Acyloxyacyl hydrolase and a four-helix minibinder: questions and predictions

The target is acyloxyacyl hydrolase from Bacteria.

Target sequence: MYRKLIKLSILTAMSSVLATEQFLPHLEIYTGGYNVLRSENYFMVGLNYTLKQYDYFSVETGGFISDKDMYYLHIGPRFTYKRLFVSVGPGYYHQGQGLDLGRDLEFKSEVGLKITKNLHIGFFHLSNAGTDDYNPGTEAAYIGFSGF

Starting binder sequence: DDDDDDDDDDEAREVIAEAIELARKVAEKAKKDGDDGDDEEALAGLIILAILQMAKPKGNVRAARIALAIIRAALDDDDDDFFDFLDDDDDDDN

The two are predicted to dock like this:
Amino acid sequence: MYRKLIKLSILTAMSSVLATEQFLPHLEIYTGGYNVLRSENYFMVGLNYTLKQYDYFSVETGGFISDKDMYYLHIGPRFTYKRLFVSVGPGYYHQGQGLDLGRDLEFKSEVGLKITKNLHIGFFHLSNAGTDDYNPGTEAAYIGFSGF
Amino acid sequence: DDDDDDDDDDEAREVIAEAIELARKVAEKAKKDGDDGDDEEALAGLIILAILQMAKPKGNVRAARIALAIIRAALDDDDDDFFDFLDDDDDDDN
């Protein structure tokens, strides 16, 4: 029995390596704080994936999960110049039991700084852009990892 | 007098003016680098748009100032040798 478990574990590890090698150059993982400019803030973990890359421009998609069943999904352009990146785009926000941002449609505005090839920081703002009367907005700050 | 309720508006205008200044610096740097500036003008527009979106809600001037500080740090590139060190590829022989 345990010889079969060892063989299964090896096969699983090999499959995981092969799968990640195909997608790793396009993947960013990040963690940080959500609603960080307020006293009540939350932990978040997110992913970002490059759908298409051009010269200074890319189309990115991704999102995060946070406490109280909050999550966010987005898509939009990112421009990168040296260490700077800036992105904007629409997304879908699920409030869960957490922050009320006015509606599910939330636009992300993001700036960030590449520290090394594999490490960056980012800061973004969510807003429904006034499409609802209640638009408090929120901010998040994170450390991101990429270029595996 | 227009100072009483204009303090928040003055801060927002100041932050937006700083974003426009940074956008101008991006375009000027593209000229120095000999670039056509098309992509850098798009980046300048995105900087202005992102800061405008952050600064519009009352009380979010702090968020916009944080974003500007990150942009300034990323554009103040006297320390470009840090990435050259990590790349360990410094052969610039043209």

Every structure here is a computed model, and every effect on binding is a computational score of the interface rather than the result of an experiment.

Trial 1. What does A74M, made in the starting binder, do to the binder's affinity for the target?
Prediction: Lowers it. Binder A74 sits in helix 3, where its small side chain rests against target L84, a nonpolar strand residue. With M74 the model offers no trustworthy placement, so its new contacts can't be read. A likely reason is size: methionine is nonpolar too, but much longer than the alanine it replaces. The starting binder remains the best design so far.

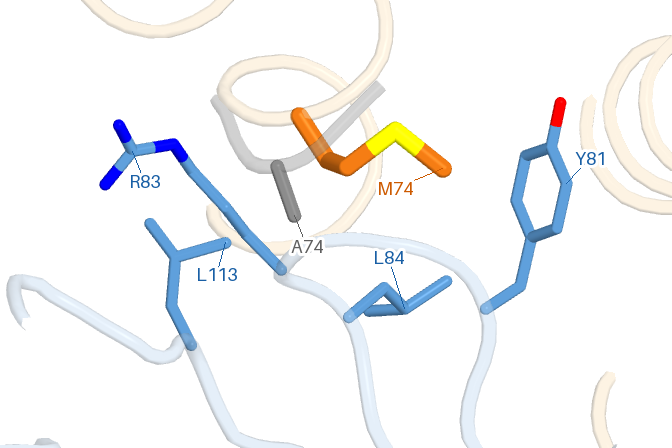
Close-up of A74M, with the old side chain in gray, the new one in orange and target residues Y81, R83, L84 and L113 in blue. These views use one predicted model apiece and draw its polar contacts as dashes; the description keeps to bonds found in a majority of the models.

Trial 2. Comment on whether D87A, made in the best design so far, favours or disfavours binding to the target.
Prediction: It does neither. Binder D87 is in helix 4 and has no lasting contact with the target; A87 has none either. The mutation removes a negative charge, but at a place the target doesn't appear to feel, which probably explains the flat result. The mutation is not carried forward.

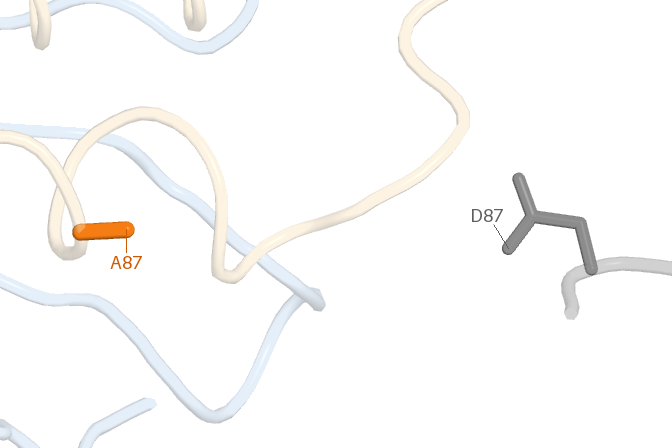
Close-up of D87A, with the old binder laid onto the new pose and no target residue near enough to be drawn.

Trial 3. What's the binding outcome of D33Q, N60Q and A74S, made together in the best design so far?
Prediction: A reduction. Before the change, binder D33 in helix 1 hydrogen-bonds to target Y81, loop residue N60 hydrogen-bonds to target E139, and A74 in helix 3 touches target L84. Afterwards the pose is too uncertain to show which contacts survive. Glutamine can still hydrogen-bond, but it is longer than either residue it replaces and lacks aspartate's charge, so both polar contacts may be disturbed. The three mutations can't be separated, and none is kept.

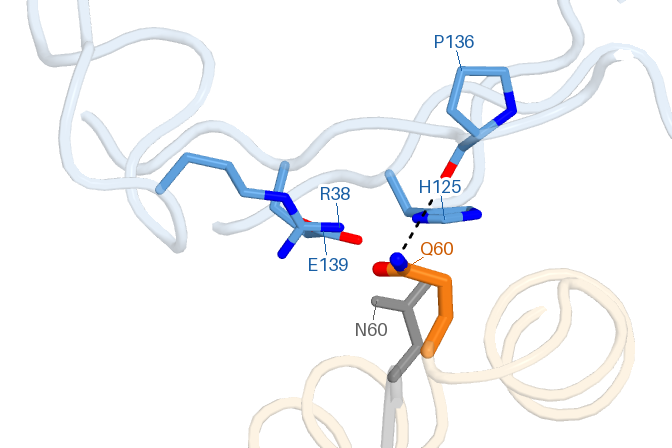
Close-up of N60Q, with target residues R38, H125, P136 and E139 drawn.

Trial 4. What does A50L, made in the best design so far, do to the binder's affinity for the target?
Prediction: Lowers it. Binder A50, in helix 2, makes only slight contact with target V86 and S109, both strand residues. The model can't place L50 with confidence, so the cause has to be inferred. Leucine is considerably bulkier than alanine, and the space beside these strands may be too tight for it. A50 stays.

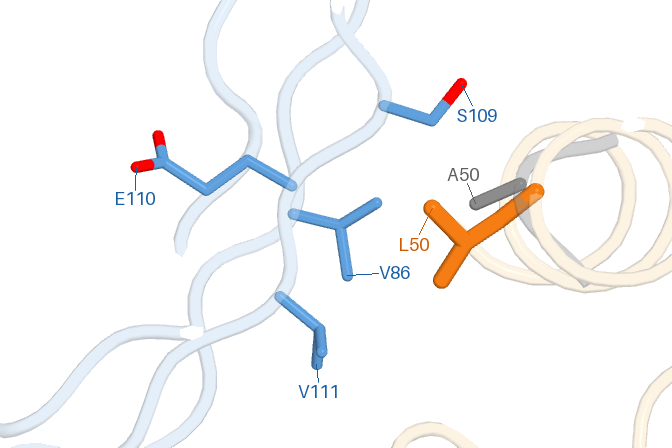
Close-up of A50L, with target residues V86, S109, E110 and V111 drawn.

Trial 5. Comment on whether A63E and F83M, made together in the best design so far, favour or disfavour binding to the target.
Prediction: They disfavour it, by a large margin. Binder A63 in helix 3 lies against target F123 and E139, while binder F83 in helix 4 rests on target R83. The new pose is not dependable enough to trace either contact. One plausible cause is charge, since E63 would bring a second negative group close to target E139. The pair was tried only together, though, so F83M may share the blame. Both mutations are dropped.

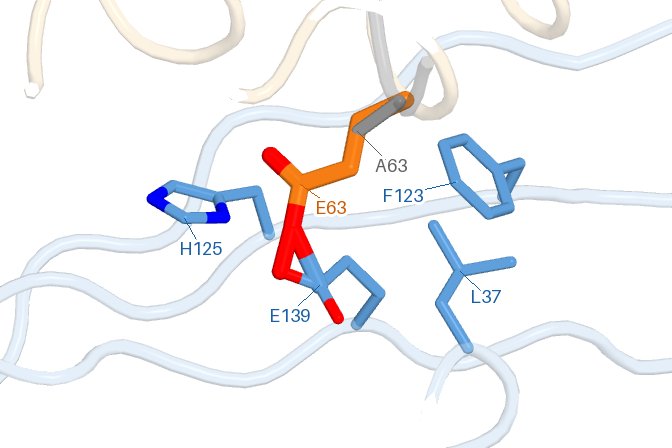
Close-up of A63E, with target residues L37, F123, H125 and E139 drawn.

Trial 6. What's the binding outcome of A67F, I71V and F82L, made together in the best design so far?
Prediction: A reduction. In helix 3, binder A67 meets target V111, and I71 meets target L84 and V111. F82, in helix 4, has no steady contact with the target. None of the replacements can be placed reliably. All three are nonpolar, so polarity is not the obvious problem; size may be, as phenylalanine is far larger than alanine and valine is smaller than isoleucine. The trial can't say which mutation matters, and the best design so far is unchanged.

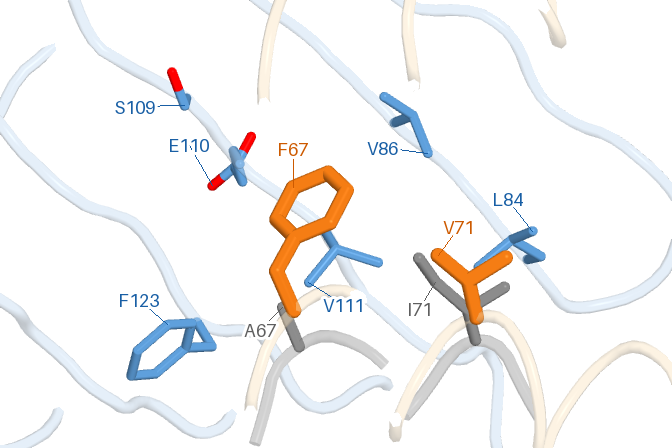
Close-up of A67F and I71V, with target residues L84, V86, S109, E110, V111 and F123 drawn.

Trial 7. What does D35V, made in the best design so far, do to the binder's affinity for the target?
Prediction: Raises it, by a large margin. Binder D35 is in the loop between helices 1 and 2 and has no steady contact with the target. V35 reaches two target tyrosines, Y56 and Y81. Nearby, the backbone of binder A30 gains a hydrogen bond to Y81 and binder D33 now touches that tyrosine as well, while binder F83 loses its contact with target R83. The likely reason is that a nonpolar side chain suits these aromatic rings better than a charged one. This is a single mutation, so the gain belongs to it. D35V is carried forward.

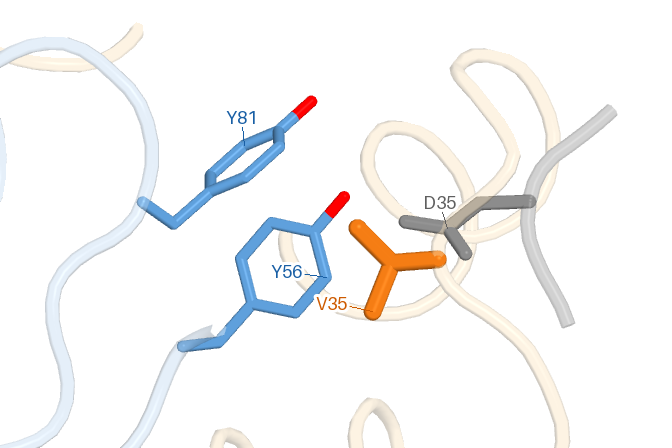
Close-up of D35V, with the old binder laid onto the new pose and target residues Y56 and Y81 drawn.

Trial 8. Comment on whether L46A and K58D, made together in the best design so far, favour or disfavour binding to the target.
Prediction: They favour it. Binder L46, in helix 2, touches target F79 and V88; the smaller A46 keeps F79 and meets V86 in place of V88. Loop residue K58 has no steady contact, whereas D58 sits against target N135. The backbone hydrogen bond from binder A30 to target Y81 is lost. The new polar contact at N135 may help, but the pair isn't split, so neither mutation can claim the gain. Both are carried forward.

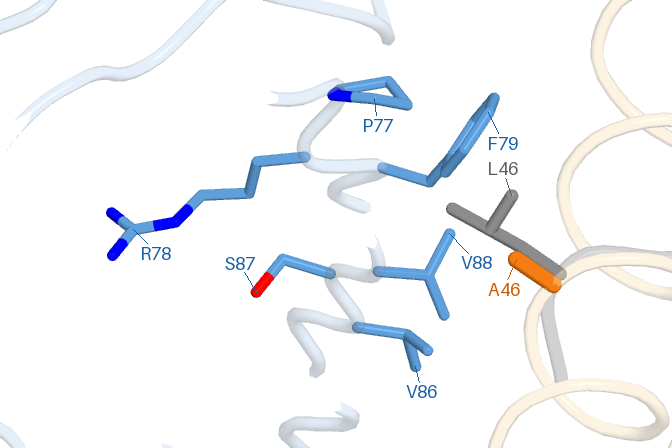
Close-up of L46A, with target residues P77, R78, F79, V86, S87 and V88 drawn.

Trial 9. What's the binding outcome of D33N, A50V and D58E, made together in the best design so far?
Prediction: A reduction. Binder D33 touches target Y81, hydrogen-bonds to it and forms a salt bridge with target K82; N33 keeps only the hydrogen bond. V50 presses more firmly than A50 on target V86 and S109 but no longer reaches V88. E58 has a weaker hold on target N135 than D58 had. The clearest candidate cause is charge, because neutral asparagine can't form the salt bridge, though the other two mutations may contribute. None is kept.

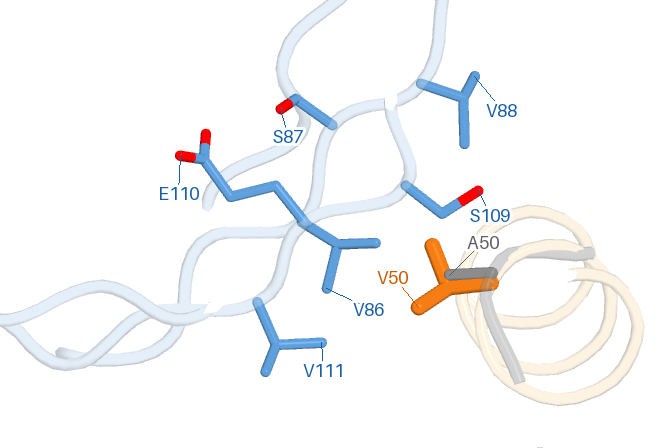
Close-up of A50V, with target residues V86, S87, V88, S109, E110 and V111 drawn.

Trial 10. What do A42G, L43M and I71L, made together in the best design so far, do to the binder's affinity for the target?
Prediction: They lower it. In helix 2, binder A42 rests on target F79, and G42 only grazes it. Next door, L43 touches target Y81, while M43 spreads over Y56, F79 and Y81. In helix 3, L71 keeps both contacts of I71, with target L84 and V111. Binder V35 loses its contact with Y81. Glycine has no side chain to offer F79, which may cost something, but M43 gains contacts, so the contacts alone don't settle the matter. The best design so far stands.

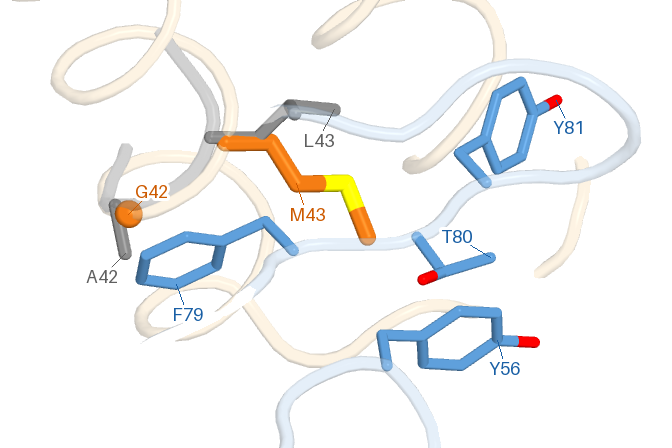
Close-up of L43M and A42G, with target residues Y56, F79, T80 and Y81 drawn.

Trial 11. Comment on whether A30M, A69R and D90E, made together in the best design so far, favour or disfavour binding to the target.
Prediction: They favour it. Binder residue 30, in helix 1, touches target Y81 both as alanine and as methionine. Residue 69 in helix 3 and residue 90 in the tail have no steady target contact before or after. Elsewhere, binder L43 gains target V86, and V35 loses Y81. Methionine offers the tyrosine a larger nonpolar surface, which may be part of the gain, but the trio is not separated. All three mutations are carried forward.

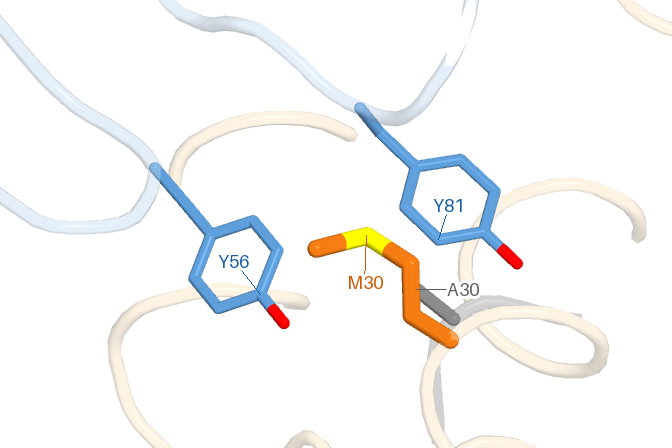
Close-up of A30M, with target residues Y56 and Y81 drawn.

Trial 12. What's the binding outcome of K56S, made in the best design so far?
Prediction: No meaningful shift. Binder K56 lies near the end of helix 2 and has no steady contact with the target, and S56 has none either. A positive charge is exchanged for a small polar group, apparently too far from the target to matter. The mutation is not kept.

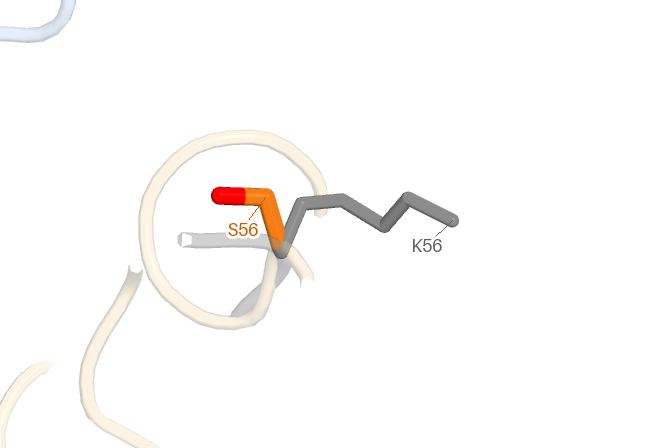
Close-up of K56S, with no target residue near enough to be drawn.

Trial 13. What do V26I, A50G and I70L, made together in the best design so far, do to the binder's affinity for the target?
Prediction: They lower it. In helix 1, I26 settles on target Y81, where V26 made only slight contact with Y81 and L84. In helix 2, G50 still grazes target V88 and S109 but loses V86, and binder A46 loses V86 too. In helix 3, I70 touches target V111, G112 and F123, while L70 keeps only V111. Leucine is as nonpolar as isoleucine but differently branched, so shape may explain that loss. The share of each mutation is unknown, and none is kept.

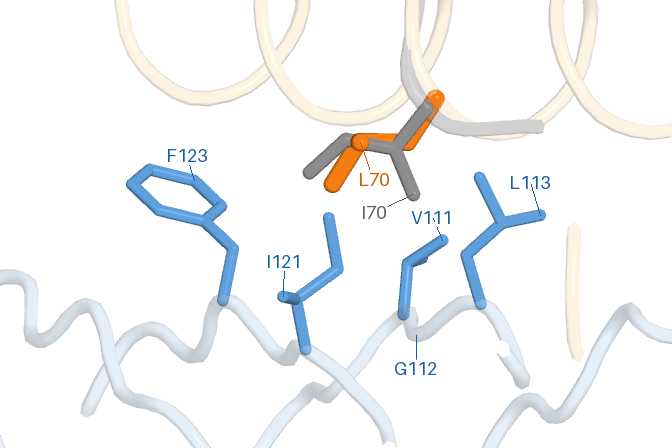
Close-up of I70L, with target residues V111, G112, L113, I121 and F123 drawn.

Trial 14. Comment on whether A63L, I70M and D76G, made together in the best design so far, favour or disfavour binding to the target.
Prediction: They disfavour it, by a large margin. In helix 3, L63 keeps A63's contacts with target F123 and E139, and M70 adds L113 and I121 to the three contacts of I70. In the following loop, D76 brushes target R83, and G76 does not. Meanwhile, binder M54 loses F123 and binder I66 loses L37. The longer side chains at 63 and 70 may crowd these neighbours, though the loss of D76's charge near R83 can't be excluded. The mutations are dropped.

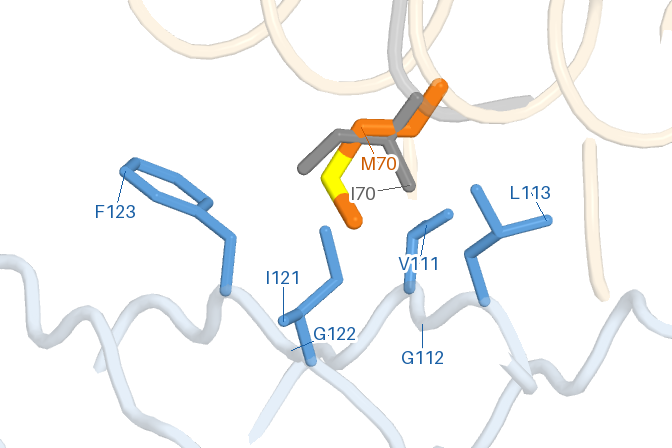
Close-up of I70M, with target residues V111, G112, L113, I121, G122 and F123 drawn.

Trial 15. What's the binding outcome of D3L, A42G and D80S, made together in the best design so far?
Prediction: No meaningful shift. Binder residues 3, in helix 1, and 80, in a loop, have no steady target contact in either form. G42 touches target F79 more lightly than A42 does, while its neighbour L43 gains target L84. The small loss and the small gain may offset each other, though this trial can't prove it. The best design so far is unchanged.

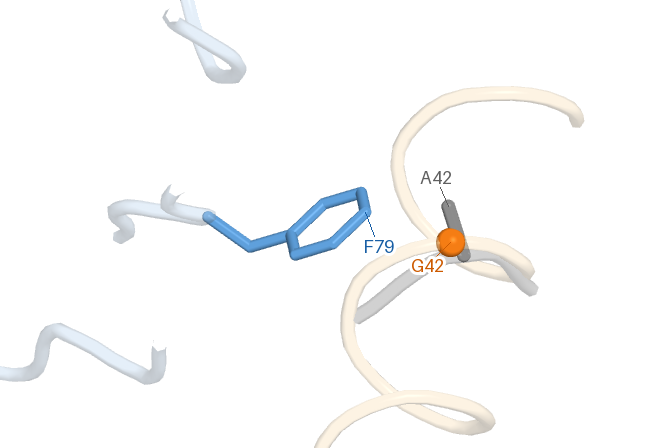
Close-up of A42G, with target residue F79 drawn.

Trial 16. What does I71L, made in the best design so far, do to the binder's affinity for the target?
Prediction: Nothing meaningful; affinity holds steady. In helix 3, L71 keeps the contacts of I71 with target L84 and V111. Binder L43 also gains target L84, and binder F82 gains target L113, yet the predicted outcome barely moves. Isoleucine and leucine are similar in size and polarity, which fits an even exchange. I71 is retained.

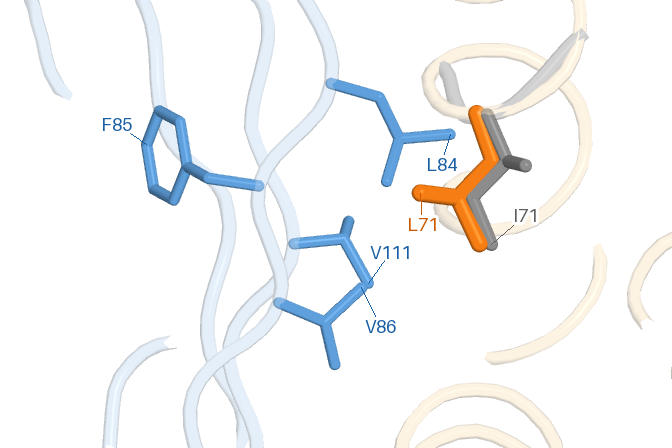
Close-up of I71L, with target residues L84, F85, V86 and V111 drawn.

The overall best is the design reached in trial 11. It carries A30M, D35V, L46A, K58D, A69R and D90E, and it is predicted to bind far better than the starting binder.

Final binder sequence: DDDDDDDDDDEAREVIAEAIELARKVAEKMKKDGVDGDDEEALAGAIILAILQMAKPDGNVRAARIALRIIRAALDDDDDDFFDFLDDDEDDDN

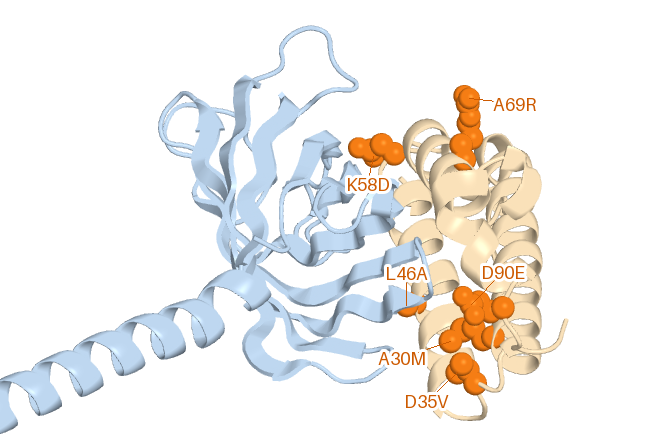
The whole final complex, with the target in pale blue, the binder in pale orange and the side chains that differ from the start as orange spheres.

What does this target want from a binder? The predictions favor nonpolar side chains over its exposed tyrosines. The firmest lesson is valine at binder position 35, beside target Y56, because that mutation was tested alone. Methionine at 30, against target Y81, is promising but arrived with two others. Next to it, aspartate at 33 is worth keeping: it pairs with target K82 and hydrogen-bonds to Y81, and both trials that replaced it came out worse, though always in company.

Along helix 2, small or medium nonpolar residues suit target F79, V86 and V88: alanine at 42 and 46, leucine at 43 and 49. Glycine at 42 may be tolerated. Alanine is the safest choice at 50, where leucine alone is unfavorable and valine and glycine each appear in losing groups. Beyond it, M54 covers target S109, F123 and H125.

Helix 3 calls for a close nonpolar fit. The predictions favor alanine at 63, 67 and 74 and isoleucine at 66 and 70, facing target residues that include L84, V111 and F123. Only at 74 does a single mutation, to methionine, show the cost of added size; at 63, 67 and 70 the evidence comes from groups. Position 71 accepts isoleucine or leucine equally well. In the loop between helices 2 and 3, asparagine at 60 can hydrogen-bond to target E139, and aspartate at 58 can sit against target N135, though neither effect has been isolated.

What should be avoided is bulk where alanine already fits, extra negative charge near target E139, and the loss of D33's charge near K82. Changes at 56 and 87, far from the target, are predicted to matter little.